The target is D-inositol 3-phosphate glycosyltransferase from a Chloroflexota bacterium.

Target sequence: MPADEIDRWYAEATLLVFPTLFEGFGLPVLEAMSAGCPVLCTDLPVLHEVGGDAATYVDSRDPQALADAIVALLDDPQERARLSAAGIVRAAEFSWERTARQTLATLRATARPRRA

Starting nanobody, numbered sequentially along the chain: QVQLQESGGGTVQPGGSLKLSCSAAPESNFRRLNMGWFRQAPGQEREFVAGIGAGSGSTYYADSVKGRFTISRDNAMNAVYLQMNSVKAEDTAVYYCAARGLPRRGRISVLETYWGQGTQVTVSS

Computed backbone of the complex, before any changes:
């Protein structure tokens, strides 16, 4: 999806619900957190890696648990505000970690010819 | 809301090639969907294989298939493809096409993933 259109959609939402049972990268979680949108997503390792403590997790194979989690977050503006603020911080940290890793790999590749 | 149909599965020898196709209908906004391929071998969880974004069409791959598989899309045909080269025994699985639905407007944005029925790929010597 176009980046500006995606940002507008997340900024207009009170809560992103991402109930995927399978995911490769967790990009929607990162995108929503960057826009300050609180996230409820499936309890998957890749989604924990992206969201950390800045997202809420649920077993989306359990429809009642999913529904209960949605209602709980809709009824808790303080928790949504916490998730929003934590999400912005987490998304920035995650992006800097990736940028630093890429920069280090580039510096190591450039410097290899002068190794003793 | 997005119906997906995979095709192109079959038996292929190790080191061989196979091309999978996935048609999306009746989605009128196909070009705005993120598309991908997942696979599931017997007794294993469904795992990511490859993805291709809407817009710029950026591609990404699981480490196990990088350099061997290529994902592509044809927005005019509402189709996404997976070119499988240098296949290995561990590539044997049911391959599923996936589409990520558009976020819903309003207070709650539910981002659903839509799945096809799957197509079997068997790598057999």
């Amino acid at each position: 999806m176009p980046a500006d259109e995606i940002d507008r959609w997340y900024a207009e939402a009170t809560l992103l619900v991402f109930p995927t049972l399978f995911e490769g990268f967790g990009l929607p979680v990162l995108e929503a957190m960057s826009a300050g949108c609180p996230v409820l997503c499936t309890d998957l390792p890749v989604l924990h890696e992206v969201g950390g403590d800045a997202a809420t997790y649920v077993d989306s194979r359990d429809p009642q648990a999913l529904a209960d989690a949605i209602v709980a977050l809709l009824d808790d503006p303080q928790e949504r505000a916490r998730l929003s603020a934590a999400g912005i911080v987490r998304a920035a940290e995650f992006s800097w970690e990736r940028t630093a890793r890429q920069t280090l790999a580039t510096l190591r590749a450039t410097a290899r010819p002068r190794r003793a | 809301q997005v119906q997906l149909q995979e095709s192109g599965g079959g038996t292929v020898q190790p080191g061989g090639s196979l091309k999978l196709s996935c048609s999306a209908a009746p989605e009128s906004n196909f070009r705005r969907l993120n598309m991908g391929w997942f696979r599931q071998a017997p007794g294993q969880e469904r795992e990511f294989v490859a993805g291709i974004g809407a817009g710029s069409g950026s591609t990404y791959y699981a480490d196990s298939v990088k350099g061997r598989f290529t994902i592509s899309r044809d927005n005019a045909m509402n189709a996404v493809y997976l070119q499988m080269n240098s296949v290995k025994a561990e590539d044997t699985a049911v391959y599923y096409c996936a589409a990520r639905g558009l976020p819903r407007r309003g207070r709650i944005s539910v981002l659903e993933t839509y799945w096809g029925q799957g197509t079997q790929v068997t790598v057999s010597s």

All structures and binding outcomes here are computed predictions, not laboratory measurements.

## Candidate 1: V110Y

The binder's V110, in CDR3, rests against target P19. Introduced into the starting design, our first baseline, V110Y produces no net change in predicted binding. Tyrosine also reaches target V17, apparently to little benefit, so valine stays.

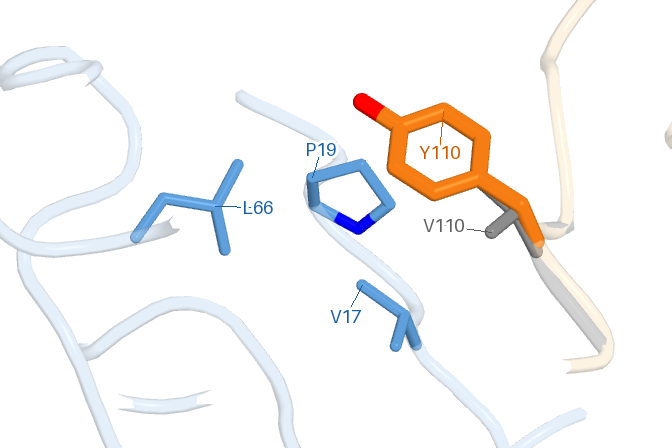
V110Y near target V17 and P19, with the old side chain gray, the new one orange and target residues blue. Throughout, dashed lines are the polar contacts of just the one model drawn; the text follows the consensus of the predictions, so the two can differ.

## Candidate 2: G106I

G106, in CDR3, grazes target E12, A13 and T14. Judged against the baseline, G106I confers diminished predicted binding. No reliable complex emerges; the loop may need glycine's flexibility or small size.

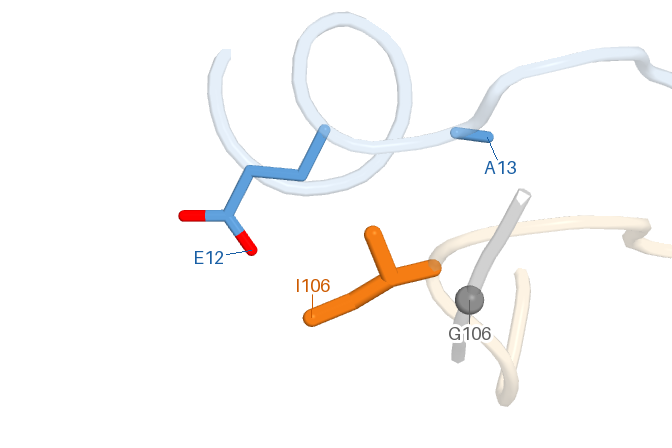
G106I beside target E12 and A13.

## Candidate 3: R105Q

CDR3's R105 forms a salt bridge with target E12. The R105Q replacement reduces predicted affinity. The binding mode becomes uncertain, plausibly because neutral glutamine cannot supply that charge pair.

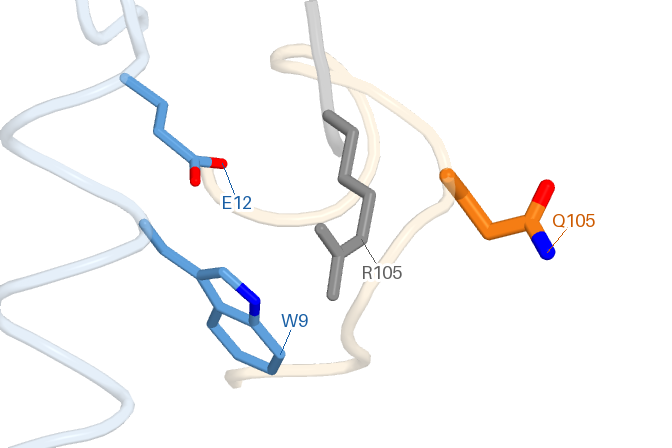
R105Q, overlaid on the earlier pose, near target W9 and E12.

## Candidate 4: N34E + R100E

N34, in CDR1, has no stable contact, while CDR3's R100 lies against target F18 and pairs with E23. The computed outcome for N34E + R100E is strongly positive for binding, making this the baseline.

The binder repositions. Both glutamates touch target F22, and E100 keeps F18 while trading the salt bridge for a hydrogen bond to T20. Binder F38 gains target L21, and binder R32 and R46 gain hydrogen bonds to M1 and R61, although some framework packing is lost. A better overall fit may be responsible, but neither replacement can be credited alone.

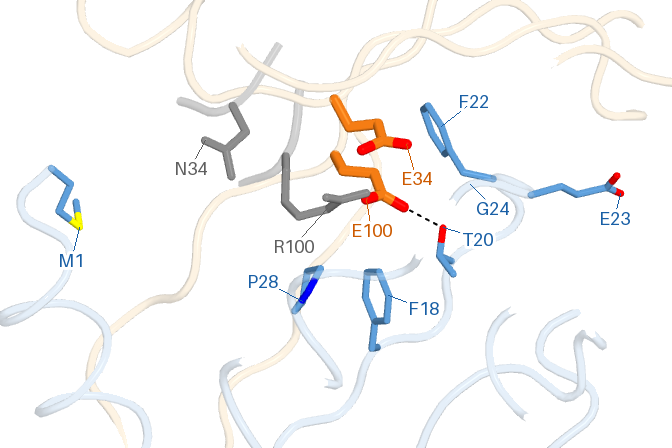
N34E + R100E among target F18, T20, F22 and E23.

## Candidate 5: G36L + Y60T

CDR1's G36 brushes target F22, and CDR2's Y60 lies against target E23 and G24. After G36L + Y60T, predicted affinity is much lower. T60 meets target F25, L36 finds no lasting partner, and the shifted binder loses its E34–F22 and F38–L21 contacts. Either replacement could be responsible.

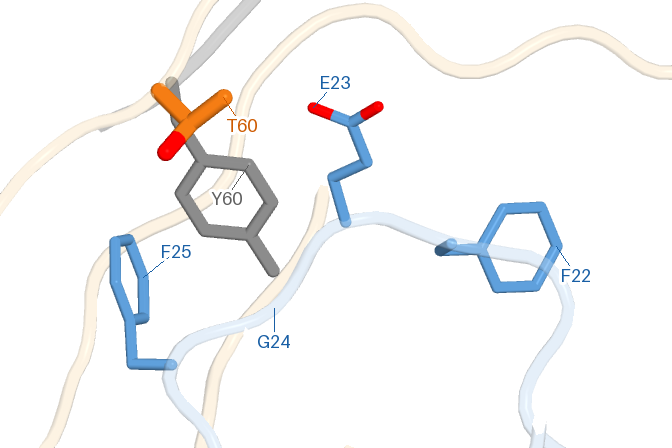
Y60T near target E23, G24 and F25.

## Candidate 6: L111I

CDR3's L111 nestles against target L16, F18 and P28, with a backbone hydrogen bond to V17. The short version for L111I: likely better binding, and it joins the baseline. The contacts are unchanged and do not explain the gain, though β-branched isoleucine may favor the extended backbone that pairs with the target's strand.

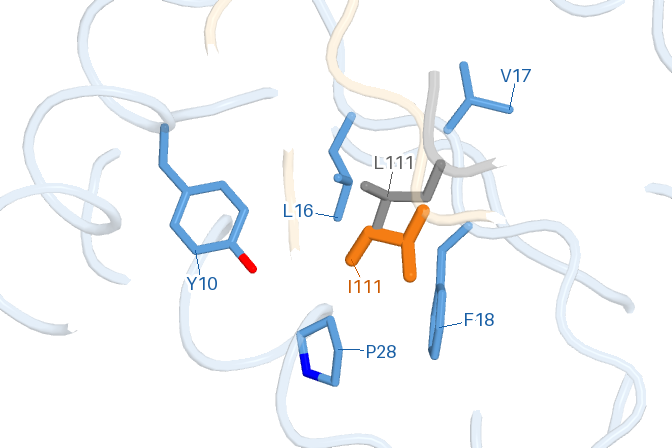
L111I against target L16, V17, F18 and P28.

## Candidate 7: S109D

S109, in CDR3, makes backbone hydrogen bonds with target L15 and V17. Introduced into the baseline, S109D leaves predicted binding about level. Aspartate keeps both bonds and touches target L16, but losses elsewhere, including binder R105's salt bridge, may offset this. Serine stays.

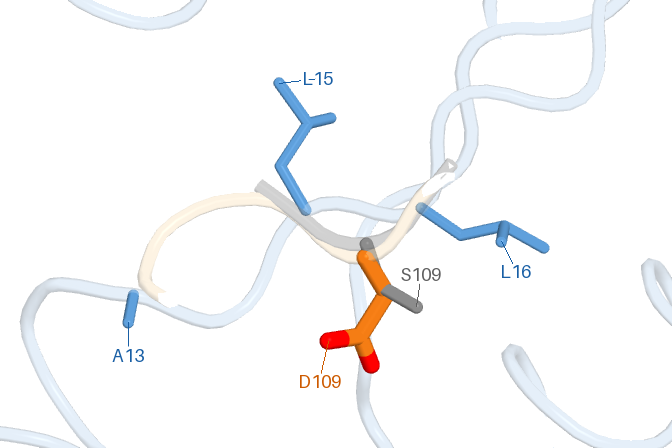
S109D beside target A13, L15 and L16.

## Candidate 8: Y60F + R105L

The binder's Y60 contacts target E23, G24 and F25 here, while R105 lies against W9 and pairs with E12. Judged against the baseline, Y60F + R105L confers weaker predicted binding. F60 loses target E23, and L105 keeps W9 without the salt bridge. This fits the R105Q result, though the missing tyrosine hydroxyl may also matter.

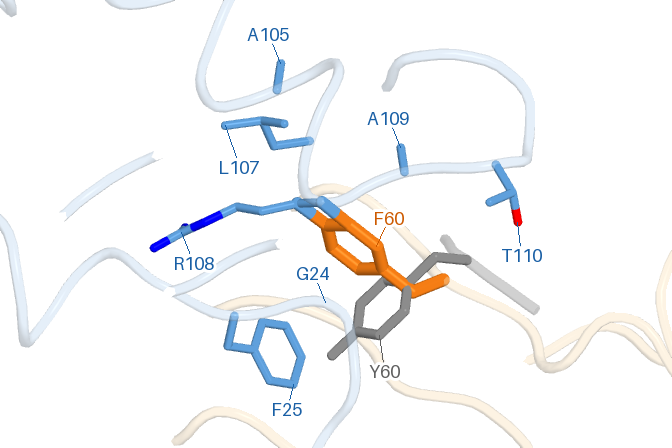
Y60F near target G24 and F25.

## Candidate 9: S109P

The binder's S109 holds target L15 and V17 through its backbone. The S109P replacement enhances predicted affinity and is carried forward. Proline lacks an amide hydrogen and gives up the L15 bond, but keeps V17 and settles against target Y10, A13 and L16. Nonpolar packing and a stiffer loop probably outweigh the loss.

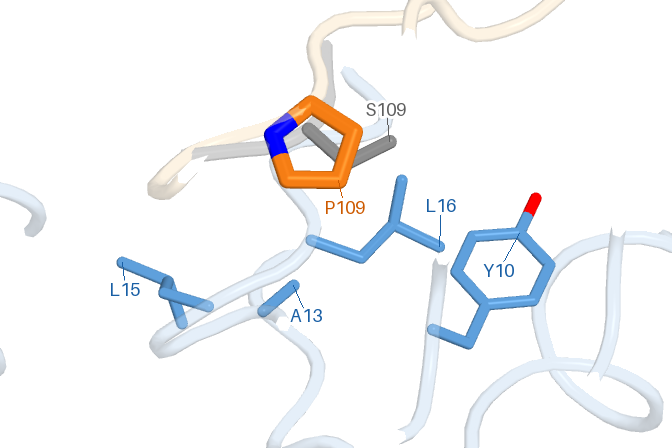
S109P among target Y10, A13, L15 and L16.

## Candidate 10: R107Y + T113R

In CDR3, R107 bonds backbone to backbone with target T14 and L15, and T113 skims target F22. The computed outcome for R107Y + T113R is strongly negative for binding. Y107 keeps only T14, while R113 reaches target L21 and the backbone of P19. The framework loses both bonds to target R61 and some F22 packing, which likely outweighs the additions.

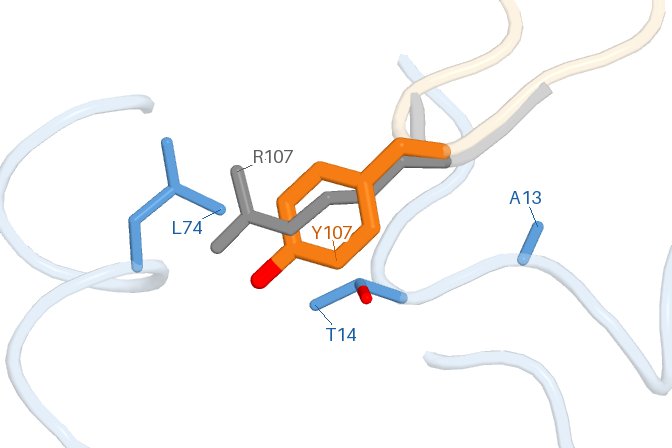
R107Y near target A13, T14 and L74.

## Candidate 11: P103K

CDR3's P103 sits against target I6 and Y10. After P103K, predicted affinity is far lower. Lysine makes no persistent contact, and binder R104 takes over target W9 and E12 from R105. Proline probably both covers the nonpolar patch and holds the loop in register.

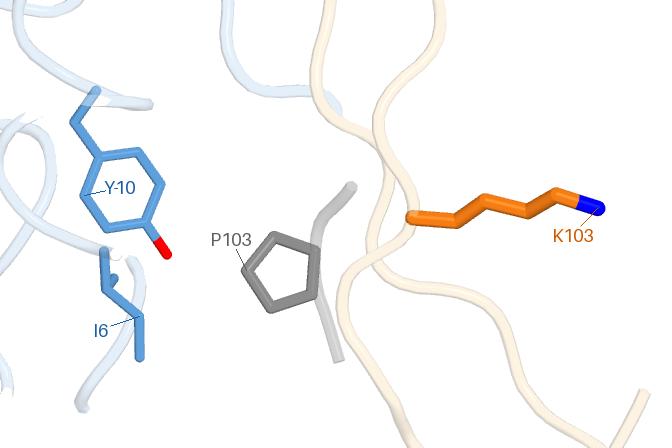
P103K near target I6 and Y10.

## Candidate 12: G36E

The binder's G36 lies at the edge of target F22. The short version for G36E: likely much worse binding. Glutamate finds no stable partner, and the binder shifts, losing contacts with target L21, F22 and R61. There may be no room for a side chain.

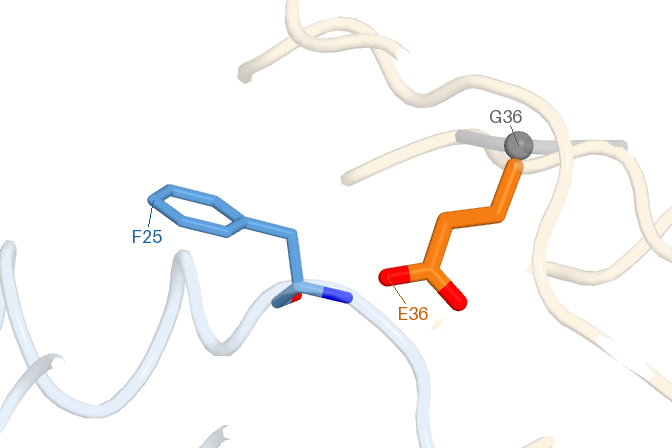
G36E near target F25, with the old binder overlaid on the new pose.

## Candidate 13: Y60R

The binder's Y60 covers target E23 and G24. Introduced into the baseline, Y60R produces a loss in predicted binding. Arginine keeps G24 and hydrogen-bonds to the E23 backbone, but a flexible chain seems a poor substitute for a flat ring.

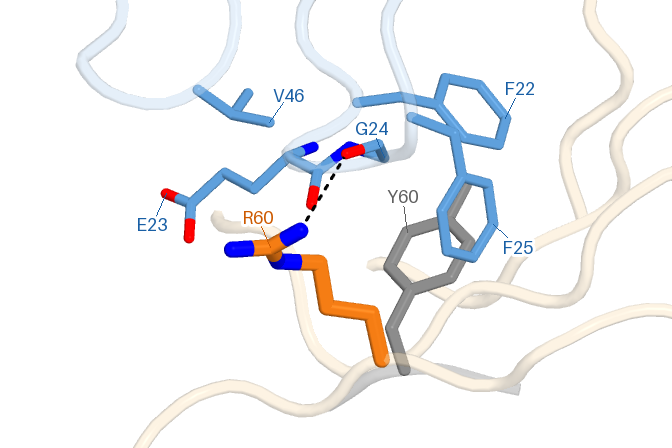
Y60R beside target E23, G24 and F25.

## Candidate 14: E34L + A98V

CDR1's E34 and CDR3's A98 both touch target F22. Judged against the baseline, E34L + A98V confers greatly diminished predicted binding. No dependable pose results, so contacts offer no explanation; branched side chains might crowd F22.

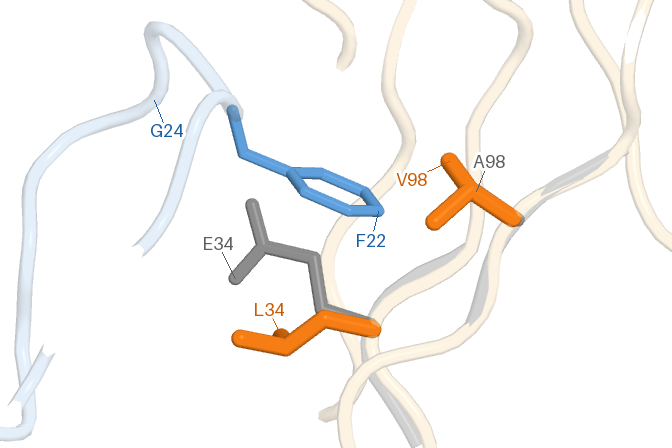
E34L + A98V, overlaid on the earlier pose, near target F22 and G24.

## Candidate 15: Y60L

Again the binder's Y60 starts against target E23 and G24. The Y60L replacement sharply reduces predicted affinity. Leucine only grazes that loop, and contacts with target L21, F22 and R61 are lost elsewhere. Hydrophobicity alone seems insufficient without tyrosine's reach and shape.

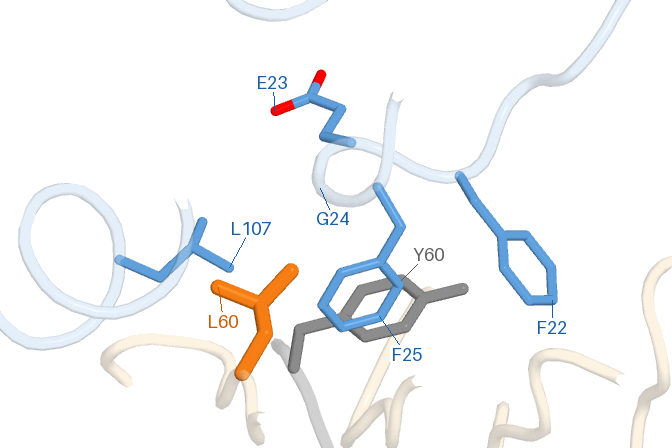
Y60L near target E23, G24 and F25.

## Candidate 16: M35L

CDR1's M35 has only marginal contact with target F22. The computed outcome for M35L is flat for binding. Leucine is equally peripheral, as expected for a side chain that usually faces the nanobody's core. Methionine stays.

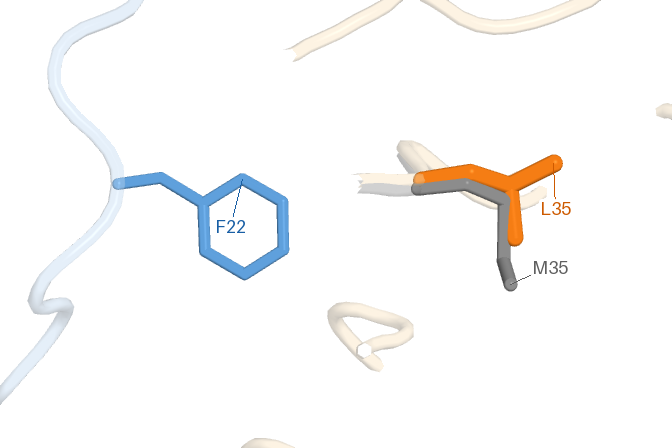
M35L near target F22.

## Candidate 17: G36A

The binder's G36 just reaches target F22. After G36A, predicted affinity is much lower. Alanine does pack against F22, but the pose shifts, and binder F48 loses F22 while E45 loses its salt bridge to target R61. Even a methyl group appears to disturb the fit.

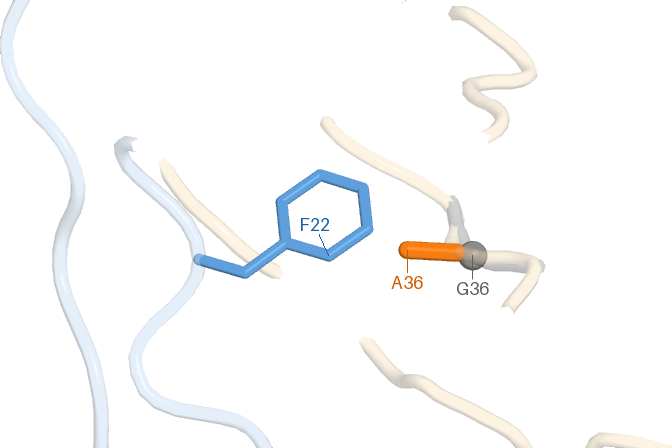
G36A near target F22, with the old binder overlaid on the new pose.

## Candidate 18: V110T

The binder's V110 now leans on target V17. The short version for V110T: likely no change in binding. Similarly shaped threonine keeps the contact, again suggesting a tolerant position. Valine stays.

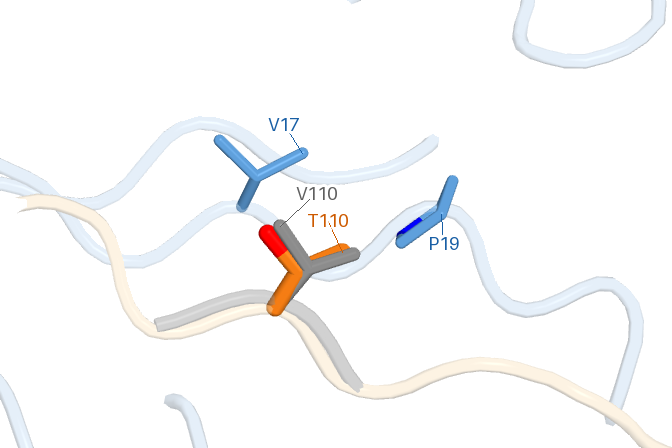
V110T near target V17 and P19.

## What the predictions favor

The best design carries N34E + R100E + L111I + S109P. It forms a confidently modelled interface and is predicted to bind far better than the start.

Final sequence: QVQLQESGGGTVQPGGSLKLSCSAAPESNFRRLEMGWFRQAPGQEREFVAGIGAGSGSTYYADSVKGRFTISRDNAMNAVYLQMNSVKAEDTAVYYCAAEGLPRRGRIPVIETYWGQGTQVTVSS

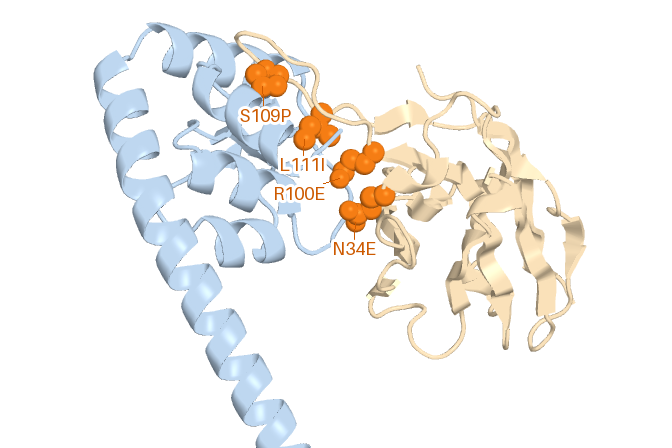
The final complex, with the target pale blue, the binder pale orange and side chains changed from the start as orange spheres.

The predictions favor a CDR3 that pairs its backbone with target T14, L15 and V17 through binder R107, P109 and I111. Proline at 109 and isoleucine at 111 add compact nonpolar cover around target L16. P103 suits target I6 and Y10, and arginine at 105 suits W9 and E12.

They also favor a close fit around target F22, formed by binder E34, F38, F48, A98 and E100, with the two glutamates supported only as a pair. Tyrosine at 60 covers target E23 and G24, while framework E45 and R46 hold target R61.

Binder positions 35 and 110 tolerate the replacements tried. The predictions argue against any side chain at 36, bulk at 106, removing the charge at 105, and replacing Y60 or P103. A new local contact counts for little when it unsettles the rest of the interface.